# Side-chain replacements in a minibinder against N-acetyltransferase GCN5

The binder covered a mixed surface of the N-acetyltransferase GCN5, where helices, strands and loops presented aromatic and aliphatic side chains among charged and polar ones.

Target sequence: MASMLHLKPFSEEDLQQIWEIGYREEQPEWKKWDAPYFDDYRAFREFETFQQSAIYSFLDSATVQGIFIDQKPIGMVSYYWESEDTRWLEIGIIIFDPAYWSGGYGTQAMTLWIRHIFETIPSLEHIGLTTWSGNQRMMRAAEKLGMAKEAQIRKVRYWQGVYYDSVKYGILKEEWNEQANIR

Starting binder, 68 residues: DFYAFSHGERFLAMMRQFQRYERAMQRRPDGVSPEELARFSAIVKKGFEHGPDSITDDDYAALREIAR

Structure prediction before any mutation:
């Protein structure tokens, strides 16, 4: 029986589960793929302290939705404005629970999220995504979603003795709609 | 398919600044009042929802005061 993946805003109870799987441990596996070169991760031993954090405010904002399998939160999708006045928006995704790192859940979540964003922000013409050359799976996922590689800034992501690249992808609304018509 | 993301440069710079103030707040010897925490949360949520251009000089001054 296939599990039903869907997106919805987090409740407080959901955010307690996200804290437990994503932000309680000192070295969670997901952070090795999410901009590890900035050393910006902090573990929260207590949920109350997490609730007072900027990360909690982010997860609780209108720009974030949880990725759910049935009633279980496994990750999040987000968007953020690089520049709201010029309509430049990028998206992101984290699947915190390694049990769900295969099986197409990331691609399904991103498909739902891109559709949602274009539907709810009708003036938007482009959705972008920034990743790094150390995350080959994210680069391949962006390409599978039909996004074009729009920039590769070479050797600006130094980490653990290696100079990685910053990589940007994007998709136009017209390109997204064309893909939906073919499918 | 495992996914994680790296943020755009402007948004990331704002995020890191918020985290810096958050850490300073948590080191305050007198603690942070409920009013101060609500002010911090409102500013950071605005930045997350509307991007770095939405955070004014007055907003950053308020964050610095809370993080004193």
């Amino acid at each position: 029986m296939a599990s039903m993946l869907h997106l919805k805003p987090f409740s407080e109870e959901d955010l307690q589960q996200i804290w437990e799987i994503g932000y309680r441990e000192e070295q969670p596996e997901w952070k090795k793929w999410d901009a590890p070169y900035f050393d910006d991760y902090r573990a929260f031993r207590e949920f109350e302290t997490f609730q007072q954090s900027a990360i909690y405010s982010f997860l609780d904002s209108a720009t974030v939705q949880g990725i759910f399998i049935d009633q279980k939160p496994i990750g999040m999708v987000s968007y953020y404005w690089e520049s709201e006045d010029t309509r430049w928006l990028e998206i992101g995704i984290i699947i915190f629970d390694p049990a769900y790192w295969s099986g197409g859940y990331g691609t399904q979540a991103m498909t739902l999220w891109i559709r949602h964003i274009f539907e709810t922000i009708p003036s938007l013409e482009h959705i972008g995504l920034t990743t790094w050359s150390g995350n080959q799976r994210m680069m391949r996922a962006a390409e599978k979603l039909g996004m074009a590689k729009e920039a590769q800034i070479r050797k600006v992501r130094y980490w653990q003795g290696v100079y990685y690249d910053s990589v940007k992808y994007g998709i136009l609304k017209e390109e997204w709609n064309e893909q939906a018509n073919i499918r | 398919d495992f996914y994680a993301f790296s943020h755009g440069e402007r948004f990331l710079a704002m995020m890191r600044q918020f985290q810096r103030y958050e850490r300073a707040m948590q080191r305050r010897p007198d603690g942070v009042s409920p009013e101060e925490l609500a002010r911090f949360s409102a500013i950071v949520k605005k930045g997350f929802e509307h991007g770095p251009d939405s955070i004014t000089d007055d907003d950053y001054a308020a964050l610095r005061e809370i993080a004193r």

The binder's N-terminal loop lay against target I93 and W101, its first helix ran from target R157 past Y80 toward R42, and its second helix covered the target stretch from Q52 to T63. All structures and binding changes here were predicted, not measured. Each variant was made from, and compared with, the best design so far, called the reference. Replacements always refer to the binder.

## E9P + Q19E

With E9P + Q19E, both in helix 1, the modelled interface deteriorated. Binder E9 had formed a salt bridge with target R157, whereas proline kept no steady contact, and the backbone hydrogen bond from binder F11 to target E82 also disappeared. Position 19 only grazed target D40 with either side chain. The lost charge pair was a plausible cause, although the replacements were not separated.

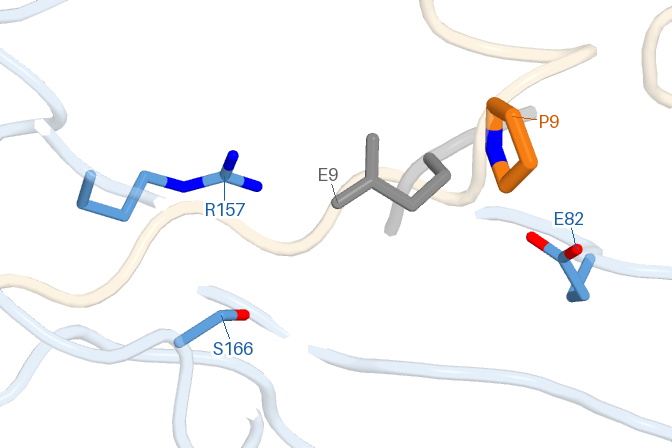
E9P near target E82, R157 and S166, with the old side chain gray, the new one orange and target residues blue. The close-ups each come from a single predicted structure, whose polar contacts are dashed; the text follows the consensus of the predictions, so the two can differ.

## F11Y + R16P

F11Y + R16P, also in helix 1, was predicted to strengthen binding and became the reference. Binder F11 had packed against target Y80; tyrosine reached both Y80 and F58, though the backbone hydrogen bond to E82 was lost. Proline gave up the contact of binder R16 with target F38. Elsewhere, binder M15 gained packing on target A54 while binder F48 lost it. The helices may have settled more favorably, but neither replacement could be credited alone.

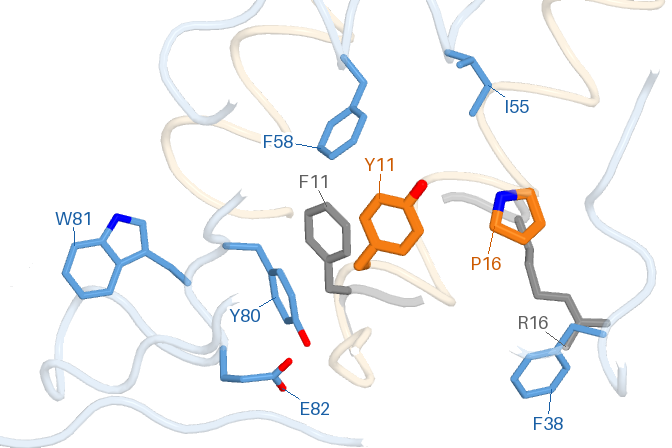
F11Y + R16P with target F38, F58, Y80 and E82.

## M14L + P16R + P52A

The modelled interface improved with M14L + P16R + P52A, and this variant became the reference. None of the old side chains had held a steady target contact. Binder L14 in helix 1 and A52 in a loop now brushed target Y80, while the restored R16 brushed target F38 and D40. Such faint contacts hardly explained the gain, though removing a proline from a helix generally steadies it.

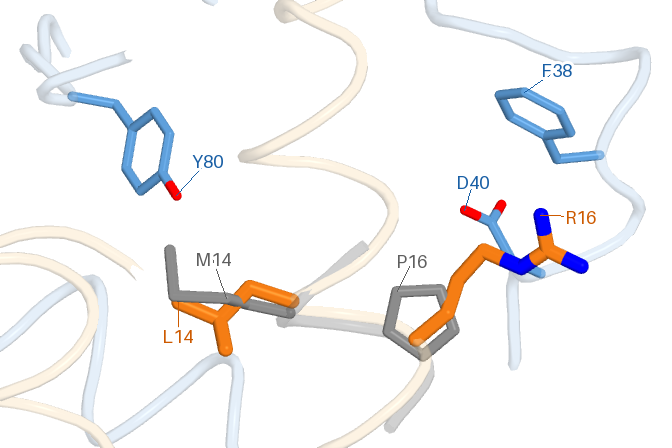
P16R and M14L with target F38, D40 and Y80.

## Y11F + F48M

Y11F + F48M left predicted binding about the same, so the reference stayed. Phenylalanine at 11 packed on target F58 and Y80 just as tyrosine had, suggesting that the hydroxyl was dispensable. In helix 2, methionine kept the contact of binder F48 with target F58 but not with Y80.

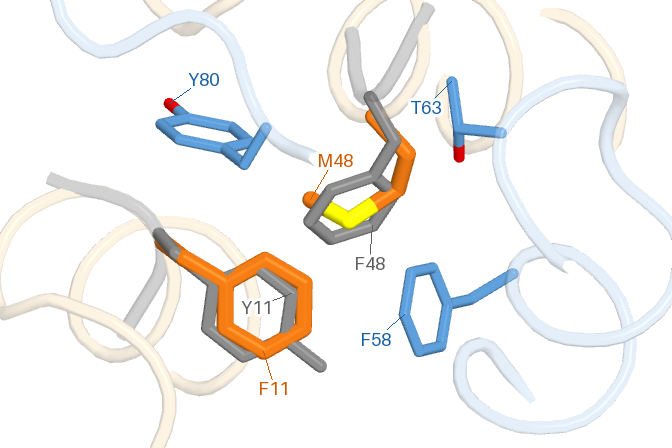
F48M and Y11F with target F58, T63 and Y80.

## H7F + S41N

H7F + S41N gave a poorer predicted binder and was dropped. In the N-terminal loop, histidine had lightly touched target D34, S78, G92 and T130, whereas phenylalanine packed on G92. In helix 2, asparagine preserved the serine's hydrogen bond to target S57. A larger, nonpolar ring may have suited the partly polar surroundings of position 7 badly, but the contacts did not settle the cause.

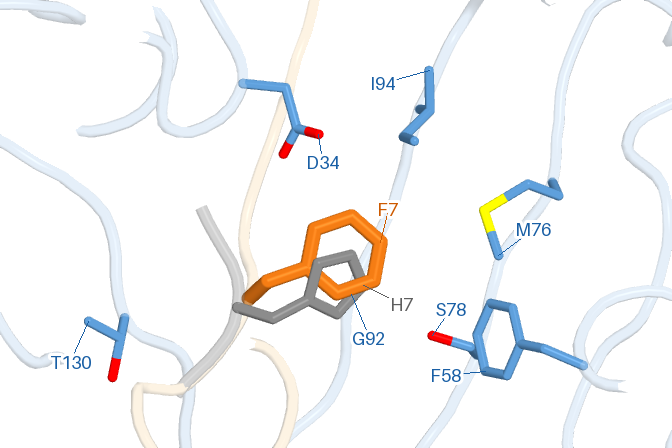
H7F with target D34, S78, G92 and T130.

## E9D + Y11F + F48M

The modelled interface held steady with E9D + Y11F + F48M. In the reference, binder E9 formed salt bridges with target R157 and K168 and a hydrogen bond with S166. The shorter aspartate kept only R157, which apparently sufficed. Binder F11 and M48 both still packed on target F58.

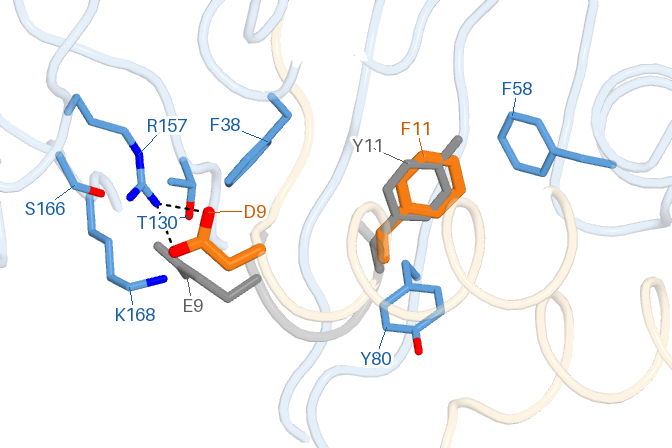
E9D and Y11F with target F58, Y80, R157, S166 and K168.

## A4R + L37W + Y60R

A4R + L37W + Y60R was predicted to weaken binding. Loop position 4 traded its backbone hydrogen bond to target N135 for packing on M138. Tryptophan in helix 2 lay on target Q52, as leucine had, and binder position 60 in helix 3 stayed out of steady contact. Added bulk or a disturbed binder fold could have been responsible.

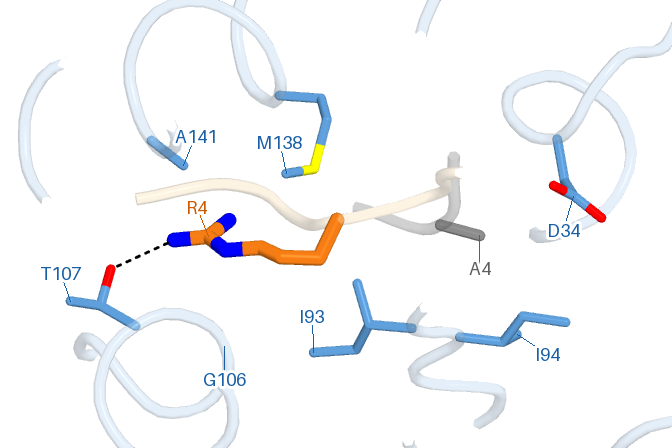
A4R with target D34, I93, M138 and A141.

## R20D + F48M

R20D + F48M made no appreciable difference to predicted binding. Binder position 20 in helix 1 had no steady target contact with either charge, which probably explained its tolerance. Methionine at 48 again kept target F58 and let go of Y80.

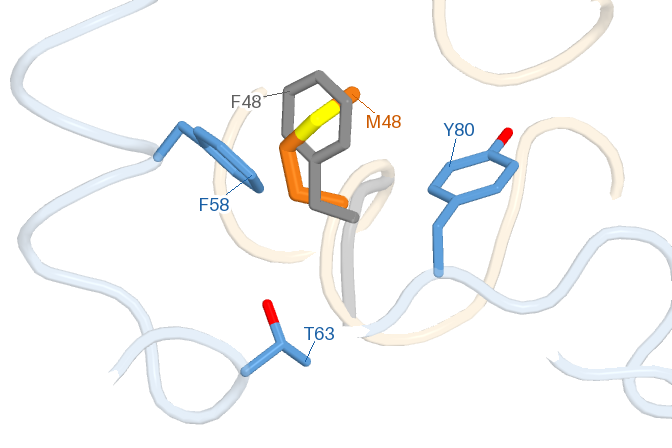
F48M with target F58, T63 and Y80.

## Y3L + R10K

Predicted binding stayed level with Y3L + R10K. Leucine in the N-terminal loop retained the tyrosine's packing on target W101 and R137 and added a backbone hydrogen bond with I95. Lysine in helix 1 lost the arginine's packing on target Y80 but still met E82 and hydrogen-bonded to its backbone, as a long basic side chain could.

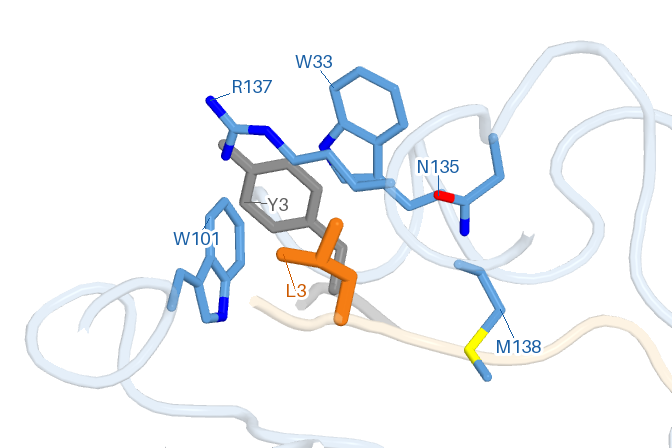
Y3L with target W33, W101 and R137.

## L12N + Q26R + F48M

L12N + Q26R + F48M was neither a better nor a poorer predicted binder. In helix 1, asparagine lay against target F38 as leucine had. Arginine at 26 lost the glutamine's hydrogen bond to target R42, and the salt bridge from binder E22 to R42 also went, while M48 stayed on target F58. New hydrogen bonds from binder D1 to target T107 and binder G8 to target E90 may have compensated.

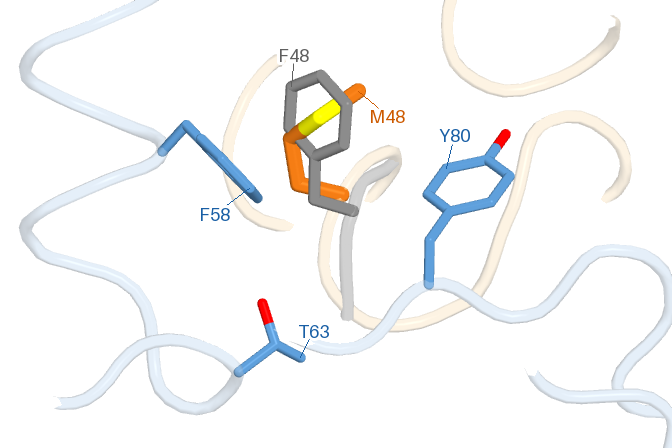
F48M beside target F58, T63 and Y80.

## Y3L + M15Y

With Y3L + M15Y, predicted binding weakened. Leucine now packed on target W33 and W101, leaving R137. In helix 1, methionine had fitted against target A54, I55 and F58; tyrosine lost F58 and reached D40 instead. Binder R23 also came close to the like-charged target R42. Since Y3L had been tolerated earlier, the rigid ring at 15 was the likelier cause.

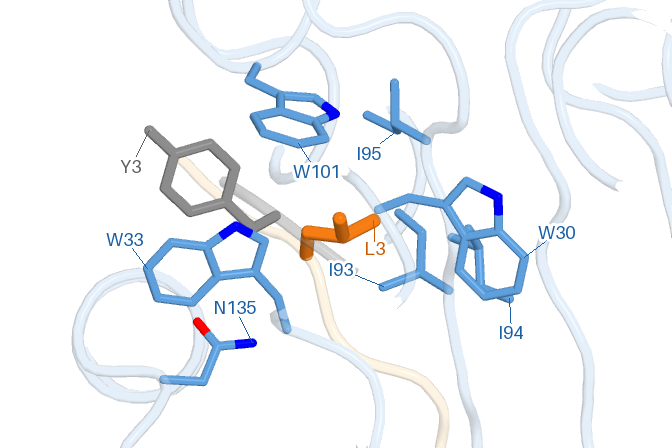
Y3L with target W33, I95 and W101.

## E9D + Y11F

E9D + Y11F left the modelled interface essentially unchanged. Aspartate again paired with target R157 without reaching K168 or S166, and phenylalanine kept target F58 and Y80. The same pair had been neutral alongside F48M, implying that the methionine had neither hidden a loss nor cancelled a gain.

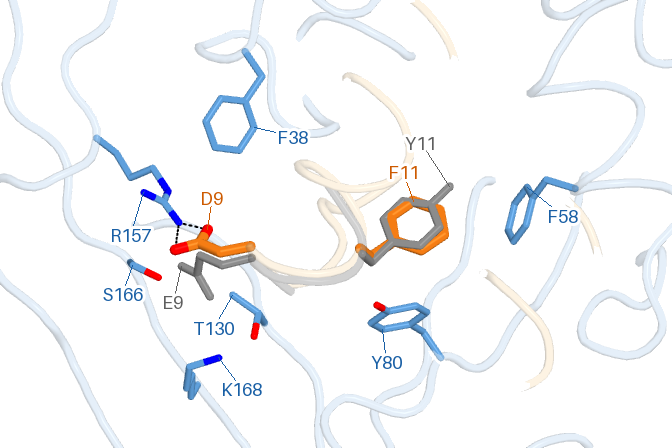
E9D + Y11F with target F58, Y80, R157 and K168.

## E22V + F40N + E49I

The modelled interface deteriorated sharply with E22V + F40N + E49I, and the binder could no longer be placed reliably. In the reference, E22 in helix 1 formed a salt bridge with target R42 and a hydrogen bond to the backbone of A54. In helix 2, F40 packed on target A54, and E49 lay along target S61 to T63, hydrogen-bonding to the backbone of A62. Valine and isoleucine side chains cannot form such bonds, and asparagine offers little nonpolar surface. Several anchors probably failed together, in unknown proportions.

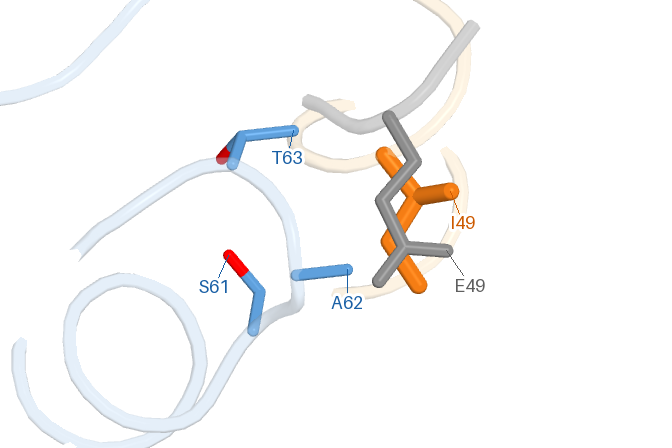
E49I with target S61, A62 and T63.

## A4R + E9D + Y11F

A4R + E9D + Y11F was a comparable predicted binder to the reference. This time arginine formed a salt bridge with target D34, while the backbone hydrogen bonds from binder position 4 to target N135 and binder F2 to target W101 were lost. Binder D9 and F11 behaved as before. Arginine could thus be accommodated at 4, which cast more suspicion on L37W or Y60R for the earlier decline.

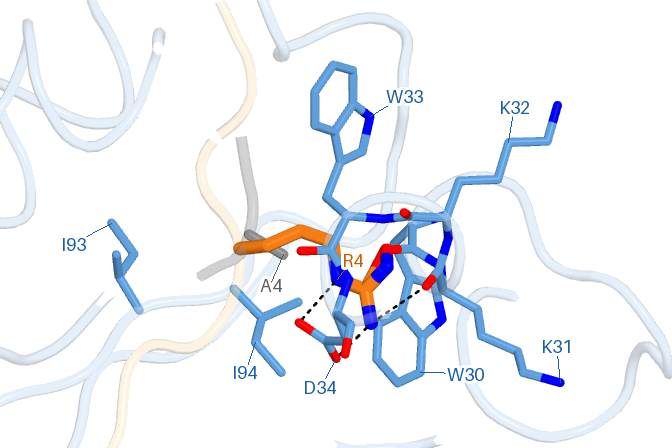
A4R with target W33, D34 and I93.

## F2L + A4G

F2L + A4G, both in the N-terminal loop, had little effect on predicted binding. Binder F2 had packed on target G106, M138 and A141 and hydrogen-bonded to the backbone of W101, whereas leucine only skimmed W101 and R137. Glycine kept the bond to target N135, which needed no side chain. The contacts did not explain why the lost packing cost so little.

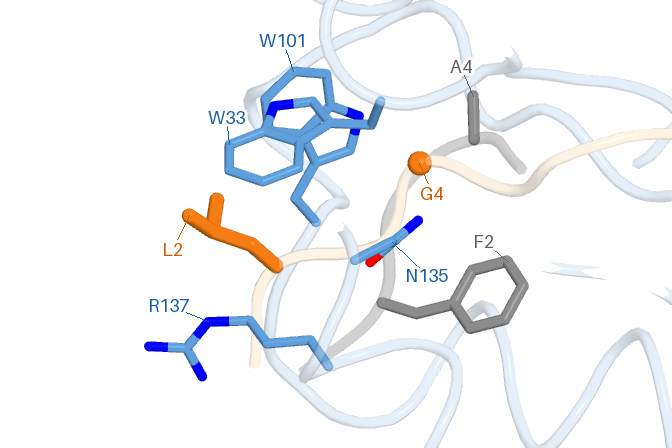
F2L + A4G with target W101, N135 and R137, the old binder laid onto the new pose.

## Q26S + F48T + E49M

Q26S + F48T + E49M produced a poorer predicted binder. Serine lost the hydrogen bond to target R42, and threonine kept target F58 but not Y80. Methionine still packed on target A62 and T63 but lost S61 and the bond to the A62 backbone. The losses at 26 and 48 had been tolerated before, so the small side chain at 48 or the missing carboxylate at 49 seemed the likelier cause.

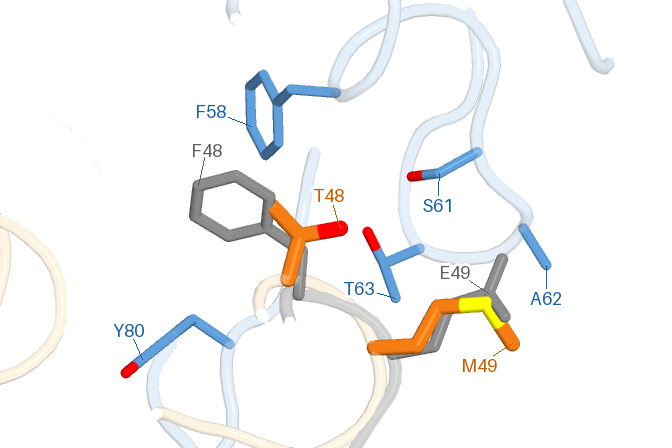
E49M and F48T with target F58, A62, T63 and Y80.

## F2L + Q26N

F2L + Q26N barely moved predicted binding. Leucine here retained the backbone hydrogen bond with target W101 and packing on G106 and A141, losing M138. The shorter asparagine only grazed target R42, again suggesting that the glutamine's hydrogen bond was expendable.

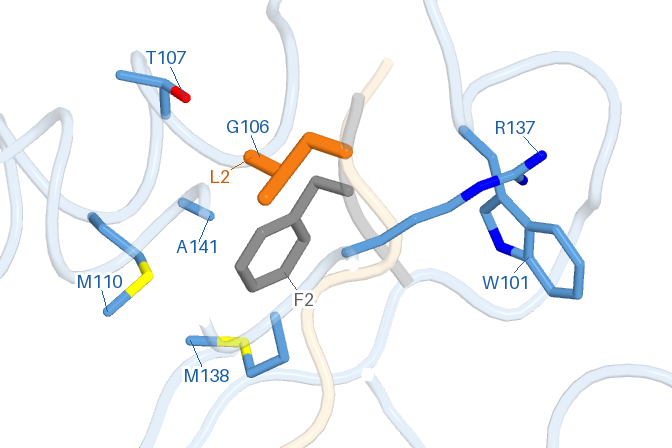
F2L with target W101, G106, M138 and A141.

## F5E + E9D + Y11F

The modelled interface was about as good with F5E + E9D + Y11F. Glutamate in the N-terminal loop gave up the phenylalanine's packing on target I93 and M138 and lay against A35 and the like-charged D34. Its backbone hydrogen-bonded with target I93, and binder S6 gained contacts with target I91 and L129, perhaps offsetting the poor charge match. Binder D9 kept target R157, and F11 kept target F58 and Y80.

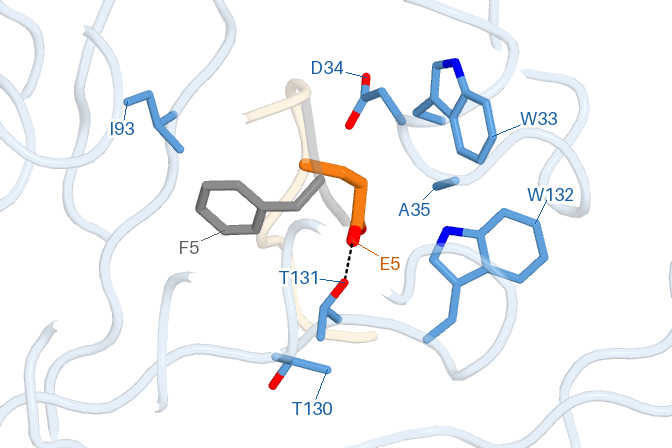
F5E with target D34, A35 and I93.

## The resulting design

The best design was the reference established by M14L + P16R + P52A. With R16 restored, it differed from the start by F11Y + M14L + P52A and was a far better predicted binder, with a confidently modelled interface.

Final binder: DFYAFSHGERYLALMRQFQRYERAMQRRPDGVSPEELARFSAIVKKGFEHGADSITDDDYAALREIAR

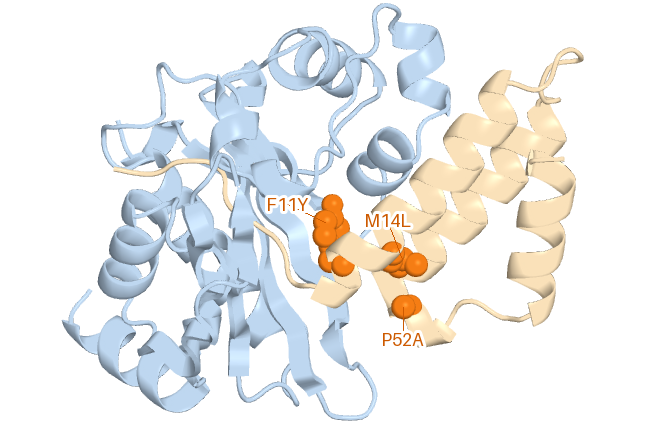
The whole final complex, with the target pale blue, the binder pale orange and side chains that differ from the start as orange spheres.

## What the target wanted from a binder

The predictions favored a nonpolar cluster around target F58 and Y80, with either phenylalanine or tyrosine at binder position 11, flexible methionine at 15, and phenylalanine or methionine at 48. Around it, they favored an acid at 9 facing target R157, a basic residue at 10 beside target E82, and keeping binder E22, F40 and E49 against target R42, A54 and A62. Binder L14 and A52 belonged to the best design, though their individual contributions remained unresolved.

The N-terminal loop made backbone hydrogen bonds and accepted several side-chain changes at positions 2 to 5, while binder positions 12, 20 and 26 were also permissive. The predictions argued against proline at 9, phenylalanine at 7, tyrosine at 15, threonine at 48, L37W with Y60R, and above all replacing E22, F40 and E49 together. Each of these warnings came from combined replacements, so none established the effect of a single residue.